The target was a DUF4430 domain-containing protein from an unclassified Nitratiruptor.

Target sequence: MALPKMKEGIRQADLANVKSKVTAIRSALQVEKTKNILKGKDPYPDKLDDGTCLFGAIFNGECTPDQTHGGYWREINATTYEAKLKSGDIIRFIYNPSNGTFTCVPTNTSDSLCNNF

Starting antibody Fv, numbered sequentially along its heavy (H:) and light (L:) chains: VH: EVQLVESGGGLEQPGGSLRLSCAGSGFTFSSYPMTWVRQAPGKGLEWVSSISQKGTRIYYADSVKGRFTISRDNSKNTLYLQMNSLRAEDTAVYYCAKIAFVQVGYNAGWIMDVWGQGTTVTVSS VL: DIVMTQSPLSLPVTPGEPASISCRSSQSLRDKGGTSYLDWYLQKSGQSPQLLIYLVSNRASGVPDRFSGSGSGTDFTLKISRVEAEDVGFYYCMQTFQTPYTFGQGTKLEIK

Here is the predicted structure of the unmutated complex.
Amino acid sequence: MALPKMKEGIRQADLANVKSKVTAIRSALQVEKTKNILKGKDPYPDKLDDGTCLFGAIFNGECTPDQTHGGYWREINATTYEAKLKSGDIIRFIYNPSNGTFTCVPTNTSDSLCNNF
Amino acid sequence: EVQLVESGGGLEQPGGSLRLSCAGSGFTFSSYPMTWVRQAPGKGLEWVSSISQKGTRIYYADSVKGRFTISRDNSKNTLYLQMNSLRAEDTAVYYCAKIAFVQVGYNAGWIMDVWGQGTTVTVSS
Amino acid sequence: DIVMTQSPLSLPVTPGEPASISCRSSQSLRDKGGTSYLDWYLQKSGQSPQLLIYLVSNRASGVPDRFSGSGSGTDFTLKISRVEAEDVGFYYCMQTFQTPYTFGQGTKLEIK
Repeated sequence: MALPKMKEGIRQADLANVKSKVTAIRSALQVEKTKNILKGKDPYPDKLDDGTCLFGAIFNGECTPDQTHGGYWREINATTYEAKLKSGDIIRFIYNPSNGTFTCVPTNTSDSLCNNF
Repeated sequence: EVQLVESGGGLEQPGGSLRLSCAGSGFTFSSYPMTWVRQAPGKGLEWVSSISQKGTRIYYADSVKGRFTISRDNSKNTLYLQMNSLRAEDTAVYYCAKIAFVQVGYNAGWIMDVWGQGTTVTVSS
Repeated sequence: DIVMTQSPLSLPVTPGEPASISCRSSQSLRDKGGTSYLDWYLQKSGQSPQLLIYLVSNRASGVPDRFSGSGSGTDFTLKISRVEAEDVGFYYCMQTFQTPYTFGQGTKLEIK
């Protein structure tokens, strides 16, 4: 009984960390929009990585730890990012550079994880 | 109705210059990336250049780098292609196209959803 | 550059019969998440190209369901279940995986 409760608590902690990062990403995108519009530039970057750091394009070059460095996140491509929980669950997000949205997308038949976002 | 209308094509000598225009209507021009695609007589399609919504990201095919310049004036809803140092192999119909972001299920990408009718460029001596 | 190779280049078809067009890329068009970046365009005689299929298998708005796409990685197929007279024209595959974006050489579909 103790081991299943510990695993459930770890999964909920992982999900909470992913939720917090999604909120930060969405807020940072609004800050980028405002900065870039004032400079006459495209409001949103074409990708969220800056070539060196995961999500560096919206966090002033600060690196988010990726999955190979103990973090939750990886870049699939410029518009697709995934978080992987310790449970093995994968949560996919689509970044739309045209409007600055960062949206959880359901996979195949089981998608209740997106309700958290 | 979303429309794109190219103009500025014509006959030019090798080494000469032309400027193509593409006027957009029926959509918020500044919200979409734009593209030029060309088609030589009797040949297939060739991507030439793309430009971001505000013009800060620009891409060219190798065959035109250094000779062609893509630009846009969002206040006039117009896309441009300045073609310098023209060669016979630049002879083609030039199409402009609107790029849209699409999402289906968990897949997403960029498509050329609306095309103009084309303007013809002929380069010959 | 990614070279896109179509087969056949000419495809005469009897009306009502199926048609199949192959497109192969010189390198994989698949990203780390398994999505392949391959689109199909149709250019009818005297007209501009129009989008048929995007991201391998998704029909563009207004495209009849007799058109379908499949494949992944380097090998892709466009199928027409029953060819109609209005389907005549040139079909092009296009990769948008990396610049420079490239088209196949085209397949002419015609009624025999």

All structures and effects on binding were predicted by computation, and none was measured.

Trial 1 introduced L:G33D in CDR-L1, where the backbone of L:Gly33 hydrogen-bonded to target Arg92. Predicted binding was reduced. The variant could not be placed reliably, so it was unclear why an acidic side chain near an arginine did not help.

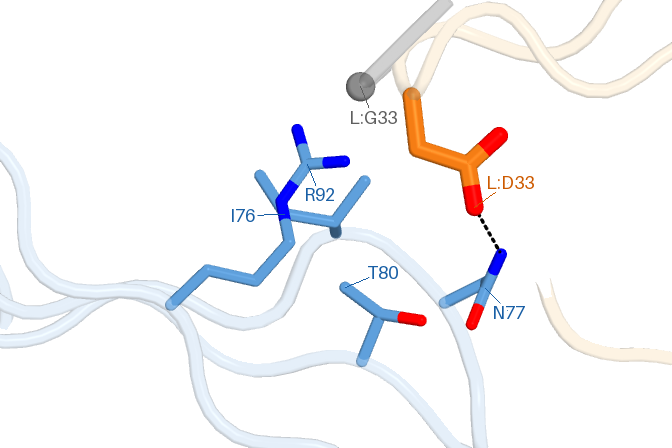
L:G33D is shown with the old residue in gray, the new side chain in orange, and target Ile76, Asn77, Thr80 and Arg92 in blue. The close-ups each come from a single predicted structure, whose polar contacts are dashed; the text goes by what most predictions agree on, which may be fewer bonds.

Trial 2 combined H:F101L and H:G105A in CDR-H3. H:Phe101 lay against target Thr79, Ile94, Asn96 and Pro97, while H:Gly105 grazed target Val105. The pair ranked lower than the parent sequence. Its contacts were uncertain, but leucine may have covered this patch less fully than the aromatic ring, or alanine may have constrained the loop.

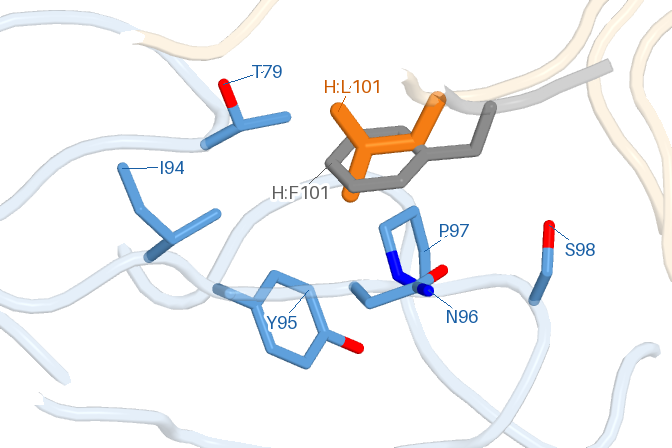
H:F101L is shown beside target Thr79, Ile94, Asn96 and Pro97.

Trial 3 paired H:F101M with L:G33Q, replacing the same ring and the glycine bonded to target Arg92. The predicted effect was negative. No dependable binding geometry emerged. A flexible methionine may have been a poor substitute for a flat ring, although the glutamine could also have been responsible.

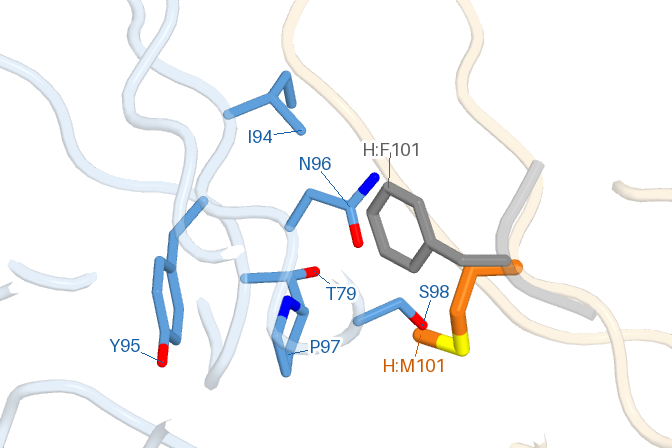
H:F101M is overlaid on the parent pose near target Thr79, Ile94, Asn96 and Pro97.

Trial 4 tested H:R57F and H:Q103L. In CDR-H2, H:Arg57 formed salt bridges with target Asp42 and Asp46 and rested against Pro45 and Asp46; in CDR-H3, H:Gln103 contacted target Ile94. The variant underperformed in silico. Its placement was unresolved, and the loss of a positive charge beside the aspartates was a plausible but unisolated cause.

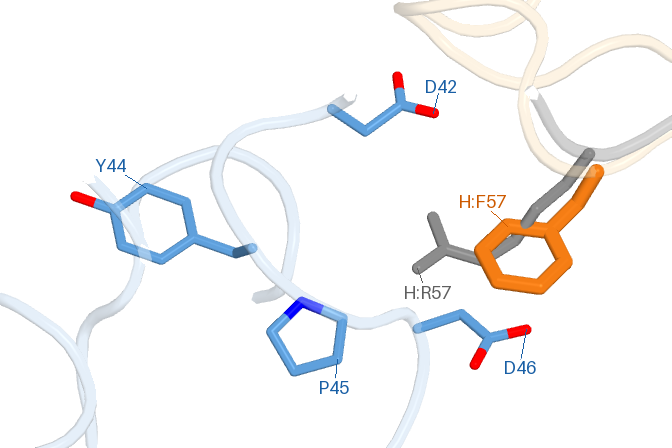
H:R57F is overlaid on the parent pose near target Asp42, Pro45 and Asp46.

Trial 5 introduced H:T56S and L:G33S. H:Thr56 touched target Lys41 and hydrogen-bonded to Asp42, while L:Gly33 made its backbone bond to target Arg92. Predicted binding was improved, and both mutations entered the parent sequence. H:Ser56 lost the Lys41 contact but kept the bond to Asp42 and added one from its own backbone. L:Ser33 preserved the Arg92 bond. Removing the threonine methyl may have let CDR-H2 settle against Asp42, though neither mutation was tested alone.

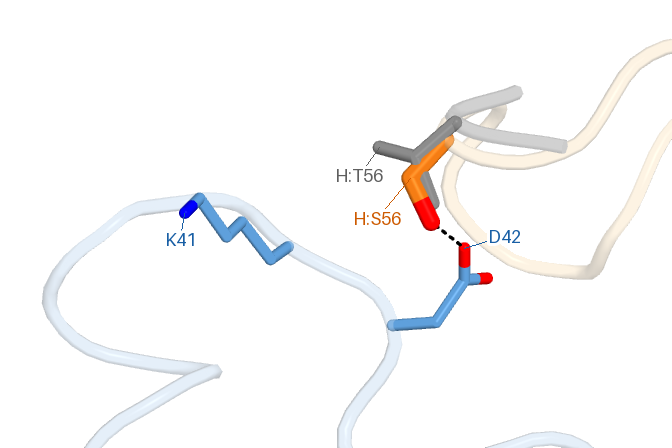
H:T56S is shown beside target Lys41 and Asp42.

Trial 6 combined H:Q103V and L:K32I, at positions that leaned on target Ile94 and Ile76, respectively. Predicted affinity was much lower. The new contacts could not be assigned. Although both target partners were hydrophobic, the short, β-branched replacements may have lacked the reach of glutamine and lysine or distorted their loops.

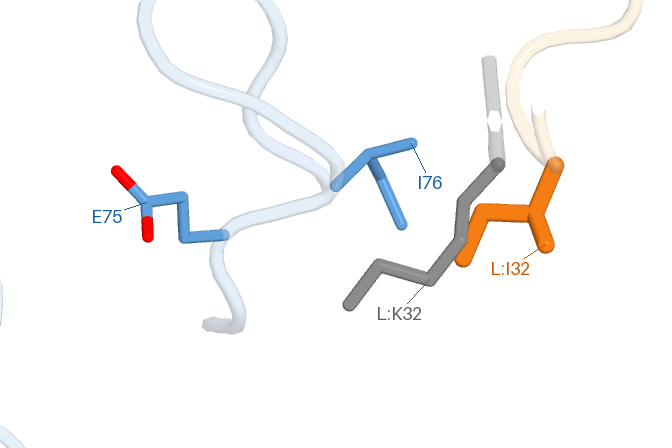
L:K32I is shown beside target Glu75 and Ile76.

Trial 7 made the mutations H:Y106D and L:K32E. H:Tyr106 packed against target Arg92, Val105 and Thr107 and bonded to Arg92 through its backbone, while L:Lys32 contacted target Ile76. The predicted effect was strongly negative. The model gave no trustworthy arrangement. Aspartate probably could not replace the tyrosine's broad surface, and glutamate may have been repelled by nearby target Glu75.

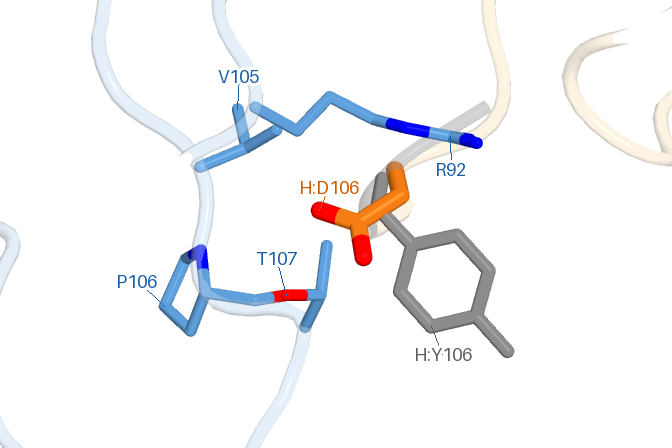
H:Y106D is overlaid on the parent pose near target Arg92, Val105 and Thr107.

Trial 8 tested H:K54S in CDR-H2. H:Lys54 lay along the target loop residues Lys41, Asp42 and Pro43, with its backbone bonded to Asp42. The variant ranked far higher and became the parent sequence. H:Ser54 kept that bond and gained hydrogen bonds to the side chain and backbone of Asp42, although the Pro43 contact and the backbone bond from H:Ser56 were lost. The gain may have reflected the new bonds, the removal of a positive charge beside target Lys41, or both.

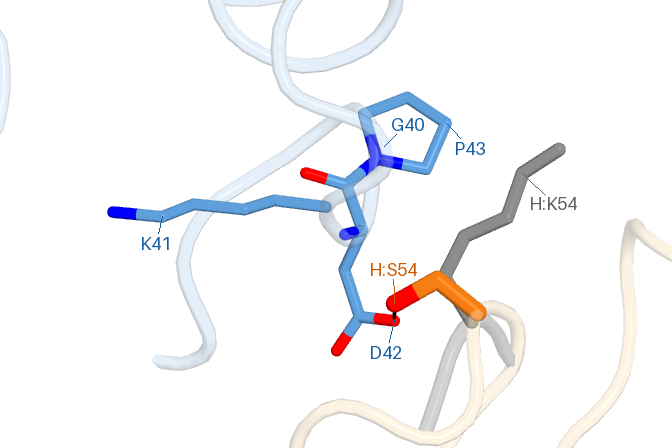
H:K54S is shown beside target Lys41, Asp42 and Pro43.

Trial 9 paired H:R57F with H:Y106W. The arginine formed salt bridges with target Asp42 and Asp46, and the tyrosine covered target Arg92, Val105 and Thr107. Predicted binding was greatly reduced. With no reliable complex to inspect, lost charge pairing and a poor fit of the larger indole both remained possible causes.

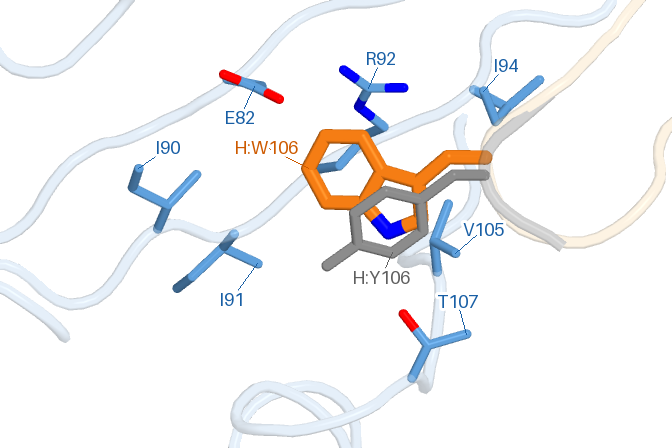
H:Y106W is overlaid on the parent pose near target Arg92, Ile94, Val105 and Thr107.

Trial 10 introduced H:A108F and L:S33W. H:Ala108 sat against target Ile94, and the L:Ser33 backbone bonded to target Arg92. The pair underperformed by a wide margin in silico. Its binding mode was undetermined, but one or both aromatic groups may have been too bulky to fit against this target strand.

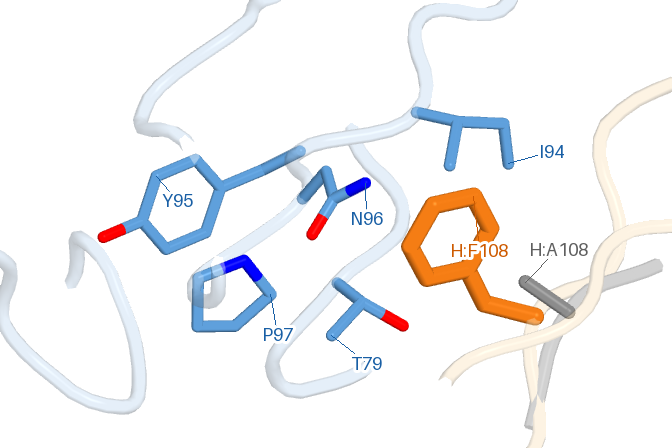
H:A108F is overlaid on the parent pose near target Thr79, Ile94 and Pro97.

Trial 11 combined H:S52Y and H:S56Y, replacing serines that each hydrogen-bonded to target Asp42. Predicted affinity was far lower. Both positions lost those bonds: H:Tyr52 only brushed target Asp42 and Asp46, and H:Tyr56 skimmed target Lys41 and Asp42. The tyrosines were probably too long to position their hydroxyls as the serines had.

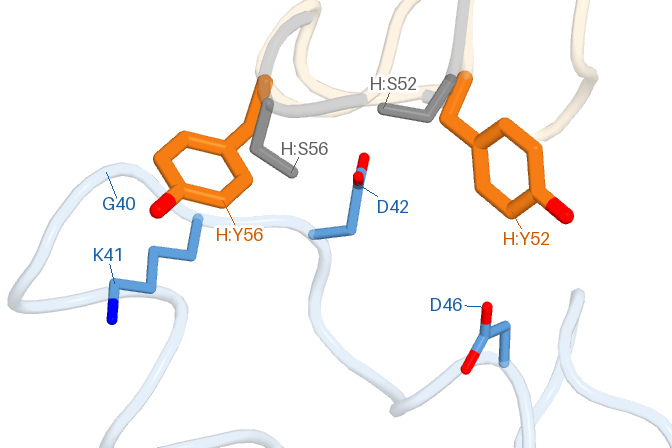
H:S52Y and H:S56Y are shown beside target Lys41, Asp42 and Asp46.

Trial 12 tested L:Y37N in CDR-L1, where L:Tyr37 hydrogen-bonded to target Asn77. The variant ranked much lower than the parent sequence. L:Asn37 made no persistent target contact, and L:Asp31 lost its own bond to Asn77. H:Arg57 also lost its salt bridge to target Asp42 and its packing against Asp46. Asparagine was probably too short to reach, and the wider losses suggested that the tyrosine helped orient the whole Fv.

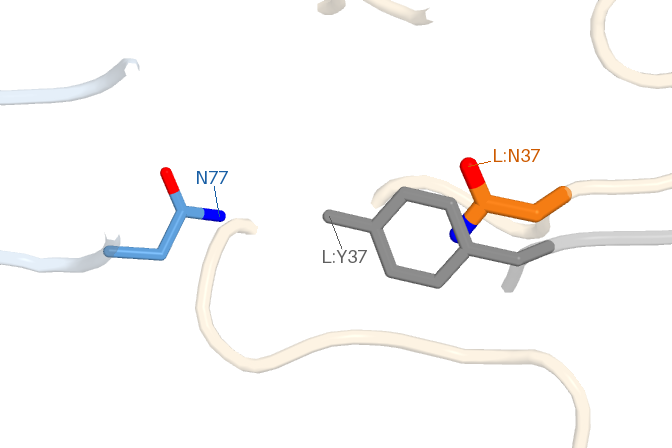
L:Y37N is shown beside target Asn77.

Trial 13 paired H:N107E with L:K32Y. H:Asn107 made marginal contact with target Arg92, while L:Lys32 rested on target Ile76. The predicted effect was negative. H:Glu107 merely grazed target Ile94, forming no salt bridge with Arg92, and L:Tyr32 only brushed target Arg74, Ile76 and Arg92. Looser packing against Ile76 may have contributed, as may the shift toward negative charge.

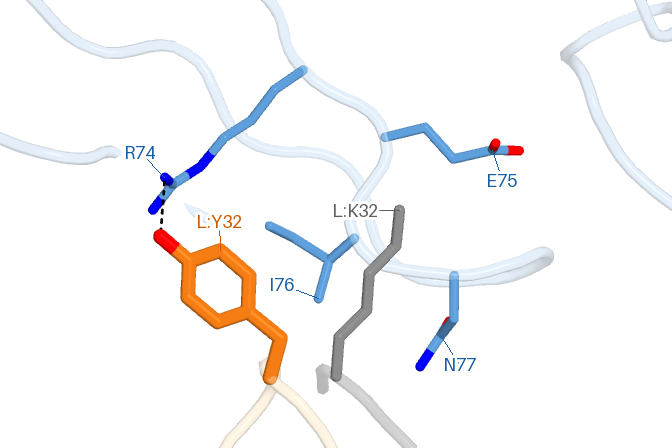
L:K32Y is shown beside target Arg74, Glu75, Ile76 and Asn77.

Trial 14 introduced H:S54F and H:Q103L. H:Ser54 contacted target Lys41 and hydrogen-bonded to Asp42, while H:Gln103 touched target Ile94. The variant outperformed the parent sequence in silico, and both mutations were kept. H:Phe54 gave up the serine's side-chain bonds but retained the backbone bond and packed along target Lys41, Asp42 and Pro43. H:Leu103 reached target Val105 as well as Ile94, and H:Ser56 gained packing against Asp42 and a bond to its backbone. Broader nonpolar contact at either site may have outweighed the lost bonds. The result also pointed to H:R57F as the likelier liability in trial 4.

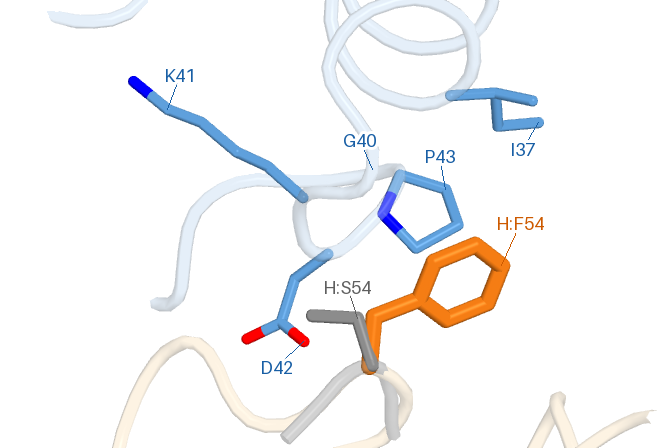
H:S54F is shown beside target Ile37, Lys41, Asp42 and Pro43.

The best design carried H:K54F, H:T56S, H:Q103L and L:G33S relative to the start. It ranked far higher than the starting Fv, and its interface was predicted with confidence.

Final sequence: VH: EVQLVESGGGLEQPGGSLRLSCAGSGFTFSSYPMTWVRQAPGKGLEWVSSISQFGSRIYYADSVKGRFTISRDNSKNTLYLQMNSLRAEDTAVYYCAKIAFVLVGYNAGWIMDVWGQGTTVTVSS VL: DIVMTQSPLSLPVTPGEPASISCRSSQSLRDKSGTSYLDWYLQKSGQSPQLLIYLVSNRASGVPDRFSGSGSGTDFTLKISRVEAEDVGFYYCMQTFQTPYTFGQGTKLEIK

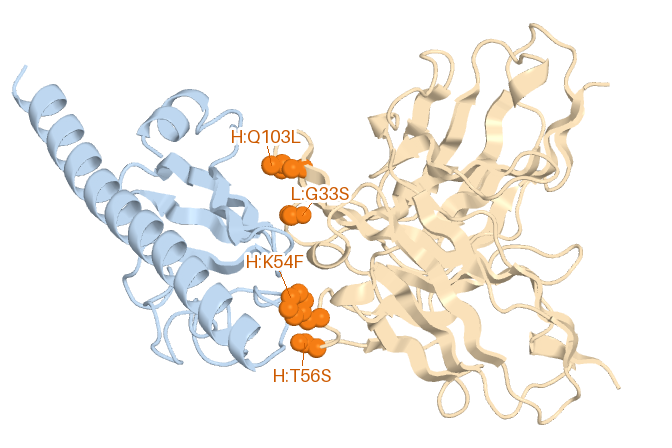
The final complex is shown with the target in pale blue, the binder in pale orange, and side chains that differ from the start as orange spheres.

Overall, the predictions favored a binder that engaged three regions of the target. At the loop around target Asp42, they favored small hydrogen-bonding side chains at H:Ser52 and H:Ser56, with the positive charge of H:Arg57 facing target Asp46. At H:54, serine ranked above lysine, and phenylalanine ranked higher still when accompanied by H:Leu103.

On the surface around target Ile94, Pro97 and Val105, the favored design kept the aromatic rings of H:Phe101 and H:Tyr106, a nonpolar H:Leu103 and a small H:Ala108. H:Trp110 also contacted Pro97 but was never varied. At the strand bearing target Ile76 and Asn77, it kept the long L:Lys32 side chain and hydrogen bonds from L:Tyr37 and the untested L:Asp31, with a small L:Ser33 presenting its backbone to nearby target Arg92.

The predictions argued most directly against shortening L:Tyr37 to asparagine or placing aspartate at L:33. They also disfavored bulky rings at H:52, H:56, H:108 and L:33, and the tested replacements of H:Arg57, H:Phe101, H:Tyr106 and L:Lys32, although these were paired mutations whose individual costs remained unresolved.